# Substitutions in a minibinder against an Arthrobacter Hpt domain

The target was an Hpt domain-containing protein from Arthrobacter.

Target sequence: MRKPHIGKPPLVSWTVQSTLRDDVADPAGYTSFIRTYTEMWPGRYGRLAHSIRVNDWDQAMDAALSLRSSSEMLGAVNLARLALAVEQAIRSRRLHAAGMLLPGLKSCGEDTMSVLLRGSKPAGQQHAGNRA

Starting minibinder: MLIRLLIRMLGYYIKDSAQDARDDAGILLDLMKRAGYKNPRIIRFVENLRDNPEEQRDIVEELLREYRRRRRRRGGRMSDDEIEEFLEDWLRR

The predicted pose of the binder on its target:
């Protein structure tokens, strides 16, 4: 009746990532794409966090939309959901609510980037304890 | 293939800040070059997205409106070749 893996969605959708791999087609290109995005994420998060802290609503909205867009493109389901929640708080001018969401967004983003980066590596970079 | 990624990125492009739009277009262009993608009209279009994001926003919005309308008339998904043909026809205008 119930599935053993209920309730919690994965950090990254395998369906979206499979589609992305097919769309890029070139394995080296896919790896480069993922690495570039993981390298950009701290700056994108930092811009969001700063703009919220200084009450720059226009910049905060731009940064939140950017985080949601890239999360959706990468299949980062949880990150996209949290970015959307931040986006909605900014749209409603609720600075405290937006700020309260940032620690969870940051943690989720860091975990997501780590998963994406590990999943993008060629087989020759596996760690000894890597059993999938 | 890359053409589906381009269409998806256009939907985000119109919502991005200019800096993020430039970055996203640059990433896509790099992927197209790595893959040996050769359609010069579409490559030039992506180069313009990278270089002139504020000039391209209205153009991309109109393009997406037409793409979505054609997809609805078909009752489903367009193939990679159909999407590429659509883009070539639209950009030829």
């Amino acid at each position: 009746m119930r599935k053993p893996h209920i309730g919690k969605p994965p950090l990254v959708s395998w369906t979206v990532q499979s589609t992305l791999r097919d769309d890029v087609a070139d394995p080296a290109g896919y790896t480069s794409f993922i690495r570039t995005y993981t390298e950009m994420w701290p700056g994108r998060y930092g811009r969001l966090a700063h703009s919220i802290r200084v009450n720059d609503w226009d910049q905060a909205m731009d940064a939140a939309l950017s985080l949601r867009s890239s999360s959706e493109m990468l299949g980062a389901v949880n990150l996209a959901r949290l970015a959307l929640a931040v986006e909605q708080a900014i749209r409603s001018r609720r600075l405290h609510a937006a700020g309260m969401l940032l620690p969870g967004l940051k943690s989720c983003g860091e975990d997501t980037m780590s998963v994406l980066l590990r999943g993008s590596k060629p087989a020759g970079q596996q760690h000894a304890g890597n059993r999938a | 293939m890359l053409i589906r990624l381009l269409i998806r990125m256009l939907g985000y492009y119109i919502k991005d800040s200019a800096q993020d739009a430039r970055d996203d277009a640059g990433i896509l262009l790099d992927l197209m070059k790595r893959a040996g993608y050769k359609n010069p009209r579409i490559i030039r279009f992506v180069e313009n997205l990278r270089d002139n994001p504020e000039e391209q926003r209205d153009i991309v919005e109109e393009l997406l409106r037409e793409y979505r309308r054609r997809r609805r008339r078909r009752g489903g998904r367009m193939s990679d070749d159909e999407i590429e043909e659509f883009l070539e026809d639209w950009l030829r205008r």

Every structure here was predicted, and every verdict on binding was computed from those structures rather than measured.

## M1Y

We began with M1Y, in the loop at the binder's N terminus, where methionine rested against target A25. The prediction was a loss in affinity relative to the starting design, which remained our template, the best design so far. The variant could not be placed reliably on the target. Perhaps a rigid aromatic ring was awkward to accommodate there.

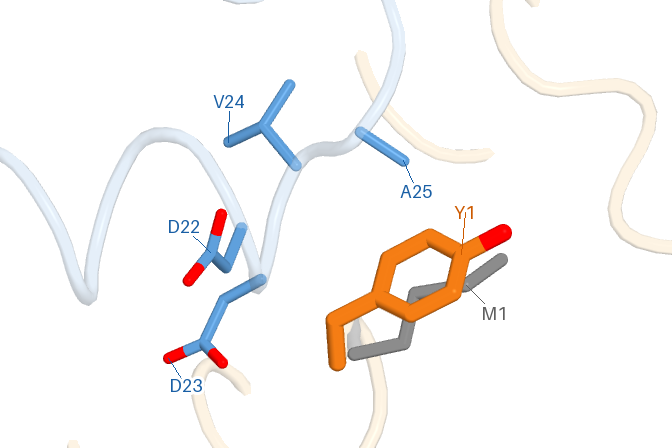
M1Y laid onto the template's pose near target D22 to A25, with the old side chain gray, the new one orange and target residues blue. Dashes in these pictures mark polar contacts in a single prediction; a bond that most other predictions lack is treated as absent in the text.

## R34H

In the binder's second helix, R34 made a hydrogen bond to target S32. Our model suggested that R34H greatly hindered recognition of the target, and we kept the template. No dependable pose emerged. Histidine is shorter than arginine and mostly uncharged, so it may have lacked the reach or charge this position needed.

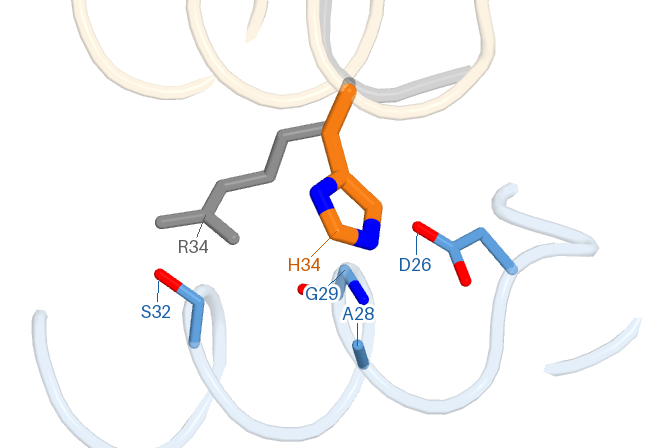
R34H laid onto the template's pose, with target D26, A28, G29 and S32.

## L2M

L2, in the binder's first helix, formed a hydrogen bond with target D23, backbone to backbone. The computed verdict on L2M was essentially neutral for binding, so leucine stayed. The bond survived, as one might expect when neither partner is a side chain. Methionine also reached target V24, but binder L31 lost touch with that residue, and the two changes may have cancelled.

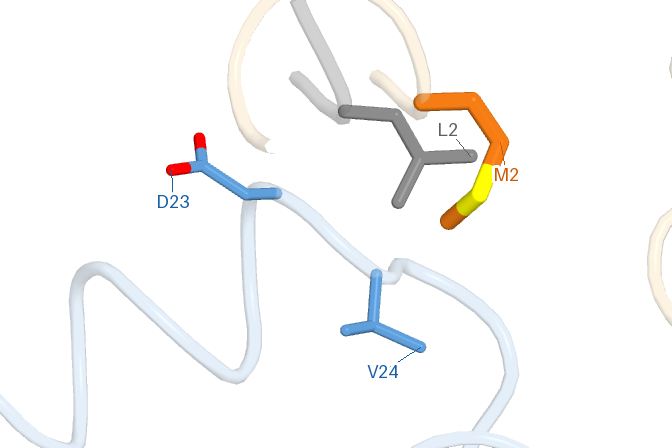
L2M beside target D23 and V24.

## R8N

Further along that helix, R8N replaced an arginine that formed a salt bridge with target D23. Predicted binding moved downward, and the template stood. The variant's position on the target was uncertain, but the chemistry offered a likely reason: short, neutral asparagine cannot pair charges with an aspartate.

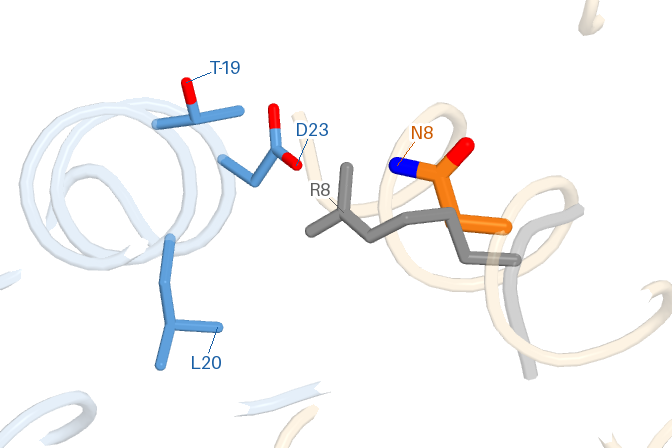
R8N with target T19, L20 and D23.

## I27V/L31N

I27V/L31N changed the hydrophobic face of the binder's second helix. I27 lay against target F33, T36, Y37 and M40, and L31 against target V24, G29 and F33. The pair was expected to leave binding about as it was, and was not adopted.

Valine kept all of isoleucine's partners, while asparagine kept only F33. Meanwhile, binder L5 and M9 came into contact with F33, which may have made up for the lost packing.

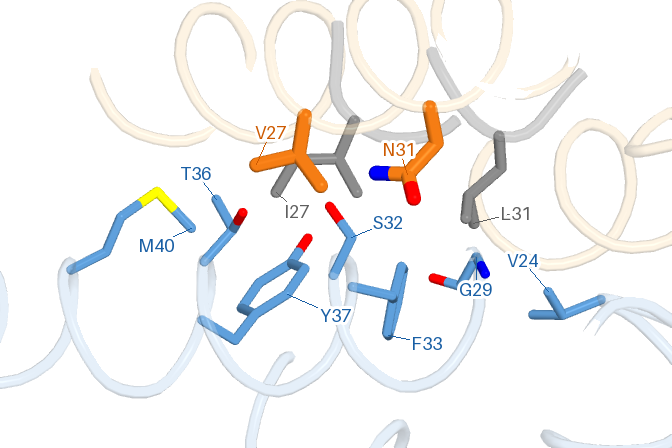
I27V/L31N near target V24, G29, F33, T36, Y37 and M40.

## A18L/Q56T

Next came A18L/Q56T, in the binder's second and fourth helices, where neither original residue touched the target consistently. The calculation gave no real change in affinity, and the template was retained. The replacements made no lasting contact either, so these positions probably had little say in the interface.

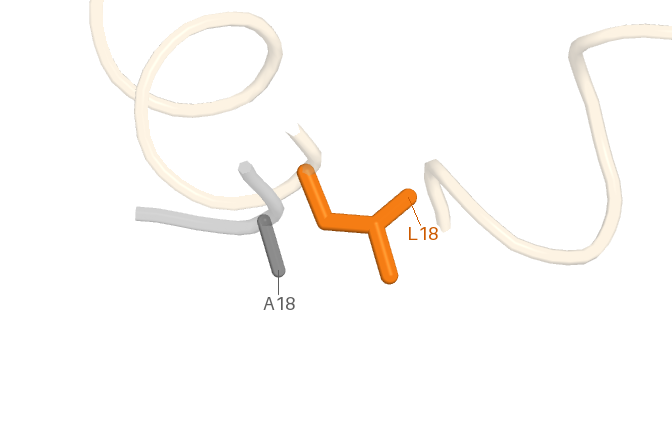
A18L, with no target residue close enough to be drawn.

## M1L/R34K

M1L/R34K returned to the binder methionine beside target A25 and the arginine bonded to target S32. Our model suggested that the pair severely impaired recognition, and neither substitution was kept. There was no trustworthy pose to inspect. Lysine preserves arginine's charge but not its broad hydrogen-bonding group. That could have mattered, although we could not separate it from the effect of leucine.

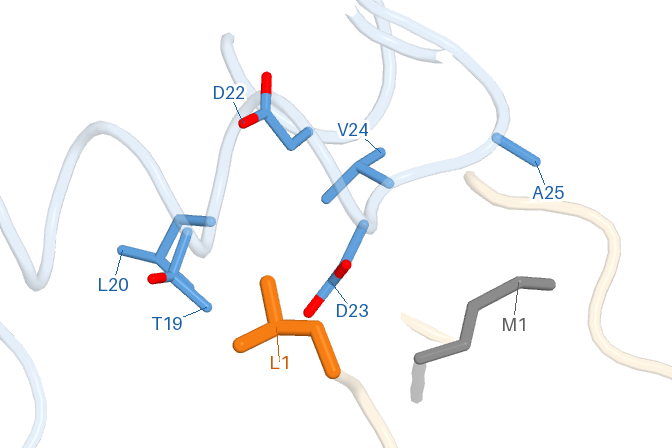
M1L near target T19, L20 and D22 to A25.

## D24I/I27A

D24I/I27A altered neighboring turns of the binder's second helix. D24 had a hydrogen bond to target Y37 and a salt bridge to target R44, while I27 covered target F33, T36, Y37 and M40. The predicted verdict was stabilizing for binding, and this variant became the template.

I24 gave up the polar interactions and settled against target M73, while A27 retained F33 and T36. Plausibly, this largely nonpolar patch preferred isoleucine to a carboxylate, which is costly to strip of water, and alanine made room. Neither substitution was tried alone, so the credit belonged to the pair.

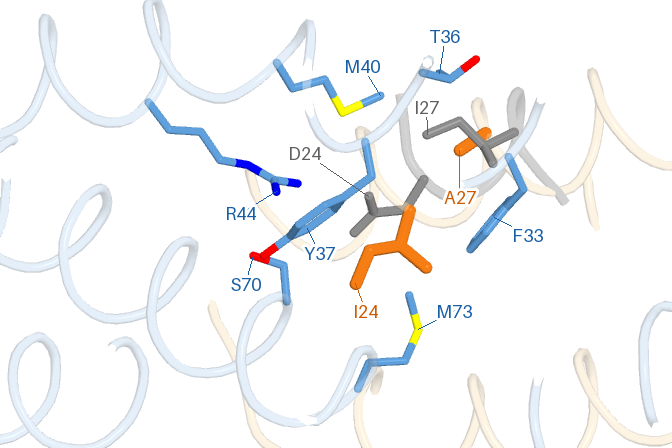
D24I/I27A among target F33, T36, Y37, M40, R44 and M73.

## D16T

In the loop between the binder's first two helices, D16 only grazed target S66. With D16T, the direction of computed binding was downward, so aspartate stayed.

Threonine actually formed a hydrogen bond to S66. Elsewhere, however, binder L2 lost its backbone bond to target D23 and its contact with target V24. The local gain seems to have been outweighed by a looser N terminus.

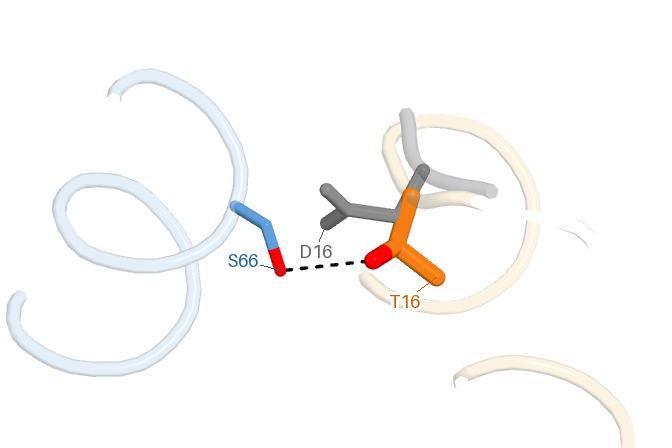
D16T beside target S66, with the old binder laid onto the new pose.

## A18G/D20S

In A18G/D20S, the binder's alanine had no regular partner, whereas its aspartate held a salt bridge with target R44 and a hydrogen bond to target S66. The pair was expected to weaken binding and was set aside. The complex could not be modelled with confidence. Serine removed the charge facing R44, and glycine tends to loosen helices, so either could have contributed.

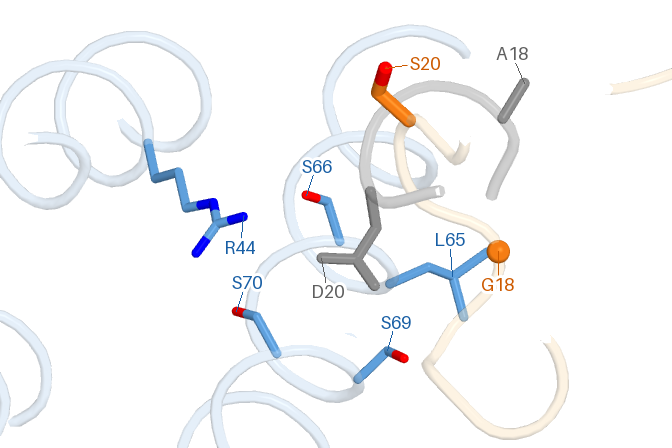
A18G/D20S laid onto the template's pose, near target R44, S66, S69 and S70.

## L31F

L31F came next, at the binder leucine nestled among target V24, G29 and F33. The prediction was a large loss in affinity, and the template was unchanged. We obtained no reliable pose. Since the smaller asparagine had been tolerated alongside I27V, the likelier problem was excess bulk in a confined space.

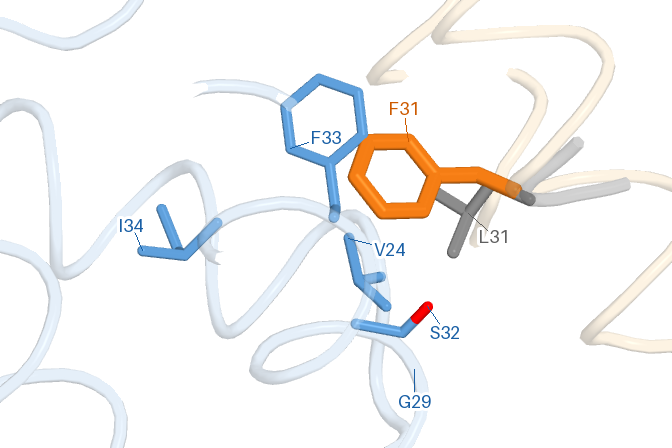
L31F laid onto the template's pose, with target V24, G29, S32, F33 and I34.

## Y12F/D16R

Y12F/D16R removed the hydroxyl from a first-helix tyrosine lying against target E72 and M73, and reversed the charge of the binder loop residue that brushed target S66. Our model suggested that recognition suffered badly, so we kept neither. Again the pose was unresolved. An arginine might have been repelled by the target's arginines in this region, but the missing hydroxyl could not be ruled out.

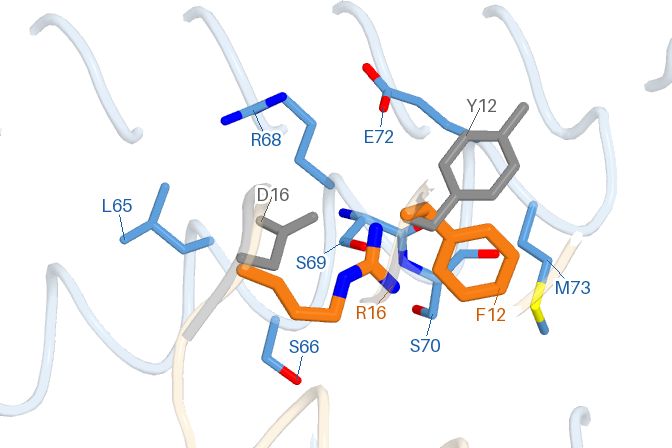
Y12F/D16R laid onto the template's pose, near target S66, R68, S69, E72 and M73.

## M1G

M1G removed the side chain of the binder's first residue, which in this template made only glancing contact with target D22 and D23. The computed verdict was strongly stabilizing for binding, and the variant became the template.

Glycine itself scarcely touched D23, so new contacts did not explain the gain. One possibility, consistent with the earlier tyrosine and leucine variants, was that a large side chain hampered the terminus as it settled against the target.

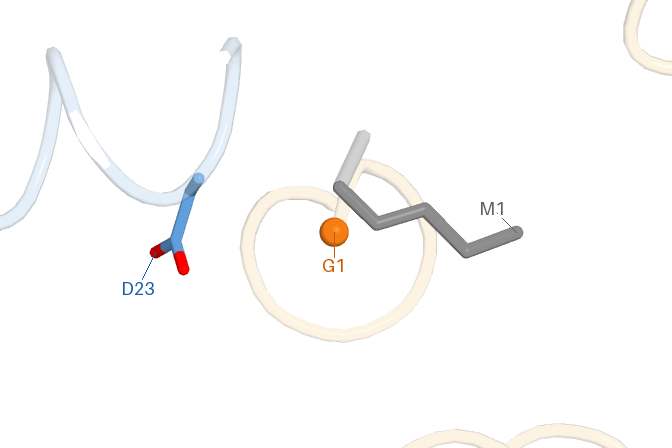
M1G beside target D23.

## Y12V

Binder Y12 lay against target E72 and M73, with a hydrogen bond to target S69 that involved the backbone. Y12V sent predicted binding upward, and we carried it forward.

Valine fitted against target S69, S70 and M73, and the surrounding interface shifted. Binder G1 gained a backbone hydrogen bond to target D23, while binder K15 and I24 reached target L65 and F33, respectively. In exchange, binder R4 left target D23, and binder D20 lost its packing with target R44 and its bond to target S66. The compact side chain may have let the helix seat itself better.

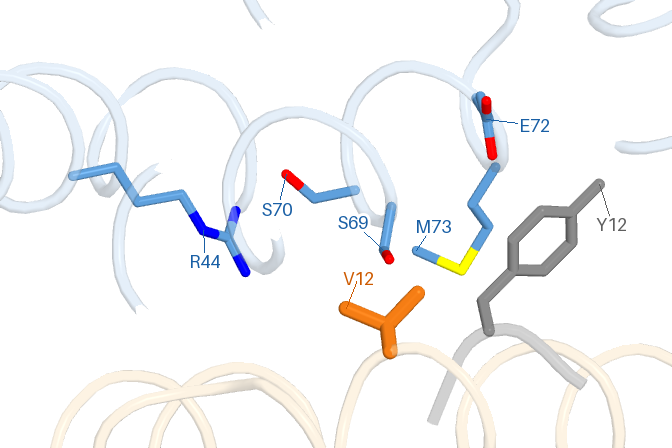
Y12V with target R44, S69, S70, E72 and M73.

## R34F

By this stage, binder R34 formed a salt bridge with target D26 and lay across target A28 and G29. R34F was expected to weaken binding sharply, and arginine stayed.

Phenylalanine touched the same residues but could not form the salt bridge. Taken with the histidine and lysine variants, this suggested that the site favored arginine's combination of reach, charge and hydrogen bonding.

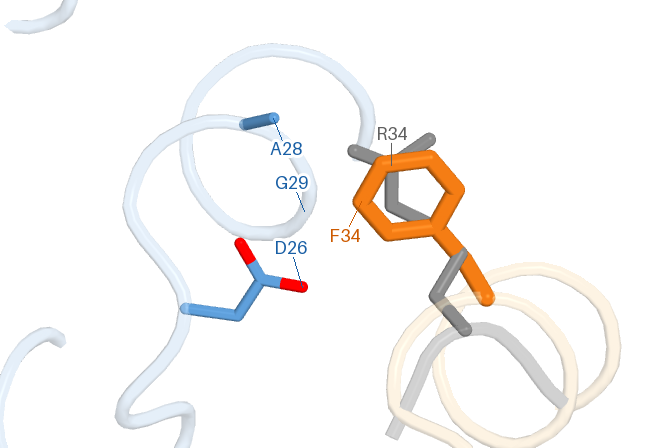
R34F against target D26, A28 and G29.

## R8Y/S17G

R8Y/S17G replaced the binder arginine paired with target D23 and a loop serine resting on target R47. The calculation gave a large loss in affinity, so the template stood.

Tyrosine traded the salt bridge for packing against target L20 and M73, and glycine had no steady partner. Binder M9 gained target F33 and M73, but binder L5 lost target L20 and binder I24 lost F33. The missing charge was a plausible cause, as with R8N, though a more flexible loop could also have contributed.

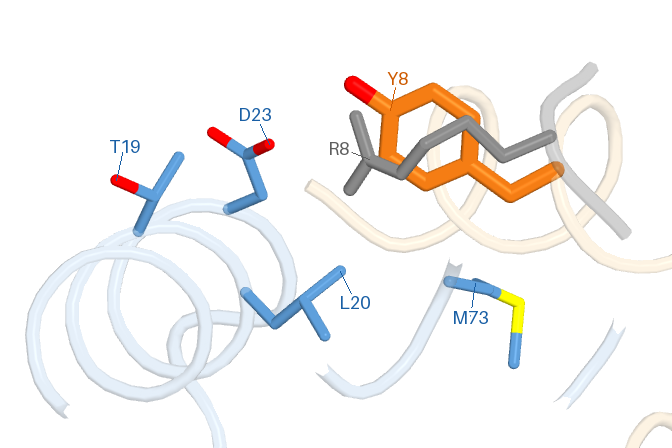
R8Y near target T19, L20, D23 and M73.

## G1K/D16Q

G1K/D16Q changed the binder glycine whose backbone bonded to target D23, along with the aspartate that now had a salt bridge to target R44 and a hydrogen bond to target S66. Our model suggested that the pair hindered recognition, and it was not adopted.

Glutamine made hydrogen bonds to target R44, S66 and S69, but gave up the salt bridge. Lysine merely skimmed target D22 and D23, and binder I24 lost target F33, although binder M9 gained F33 and M73. The extra hydrogen bonds apparently could not offset the losses at one or both positions.

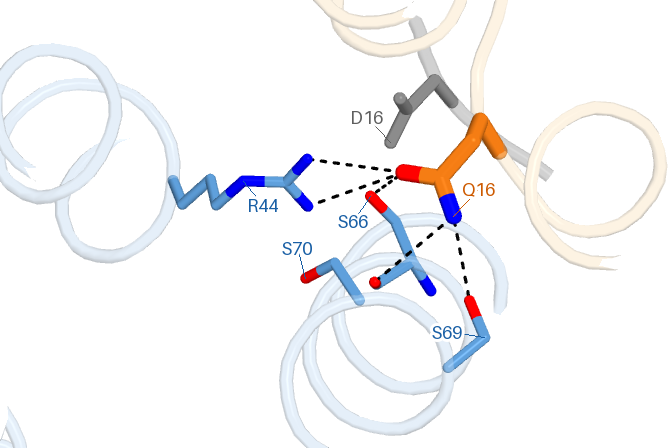
D16Q among target R44, S66, S69 and S70.

## R8K/K15Y

R8K/K15Y altered the binder's first helix, where R8 paired with target D23 and K15 lay along target L65 and S66. The predicted verdict was stabilizing for binding, and the variant became the template.

K8 preserved the salt bridge and added contact with target M73. Y15 kept L65 and S66 and gained a hydrogen bond, involving the backbone, with target R47. Keeping the charge while extending the contacts probably helped, though we could not divide the credit.

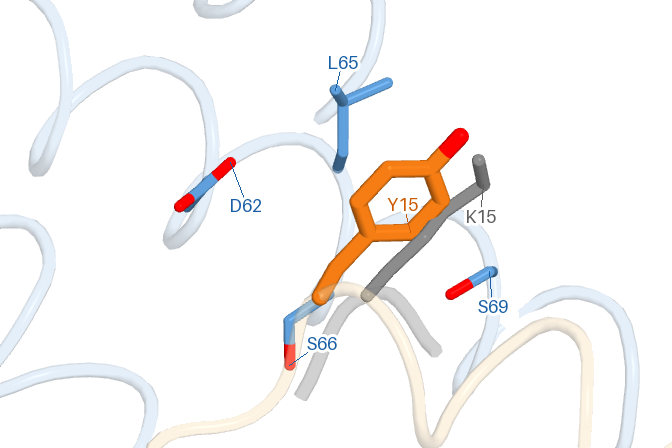
K15Y with target D62, L65, S66 and S69.

## What the predictions favored

The best design overall carried M1G/R8K/Y12V/K15Y/D24I/I27A. Its interface was modelled with confidence, and its predicted binding was far better than that of the starting design.

Final sequence: GLIRLLIKMLGVYIYDSAQDARDIAGALLDLMKRAGYKNPRIIRFVENLRDNPEEQRDIVEELLREYRRRRRRRGGRMSDDEIEEFLEDWLRR

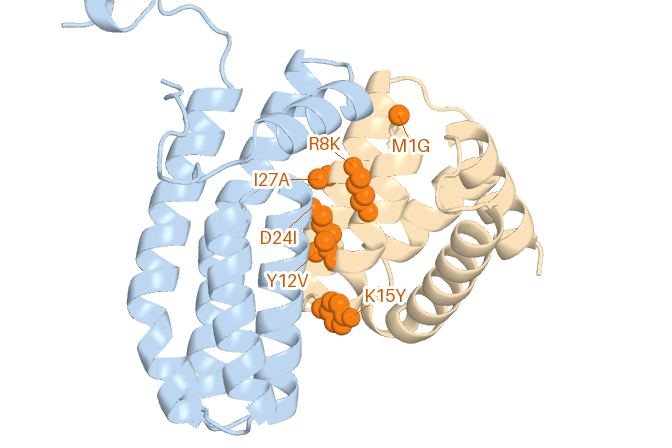
The final complex, with the target pale blue, the binder pale orange and the side chains that differ from the start as orange spheres.

The predictions favored a hydrophobic center of modest side chains. Binder L5, I24, A27 and L31 gathered around target F33, and V12 sat against target S69, S70 and M73. Valine outperformed tyrosine at position 12, while isoleucine at 24 and alanine at 27 were favored as a pair.

Around that center, they favored specific polar partners. Target D23 engaged the backbone of binder G1 and L2, as well as a positive side chain at position 8. Aspartate was preferred at binder position 16, facing target R44 and S66, and arginine at 34, although the final pose showed that arginine only against target G29. Tyrosine at 15, introduced with K8, suited target L65 and S66. Binder R57 also paired with target D62, but was never varied.

The changes to avoid, by these predictions, were a large side chain at binder position 1, an aromatic ring at 31, loss of the positive charge at 8, and replacement of D16 or R34.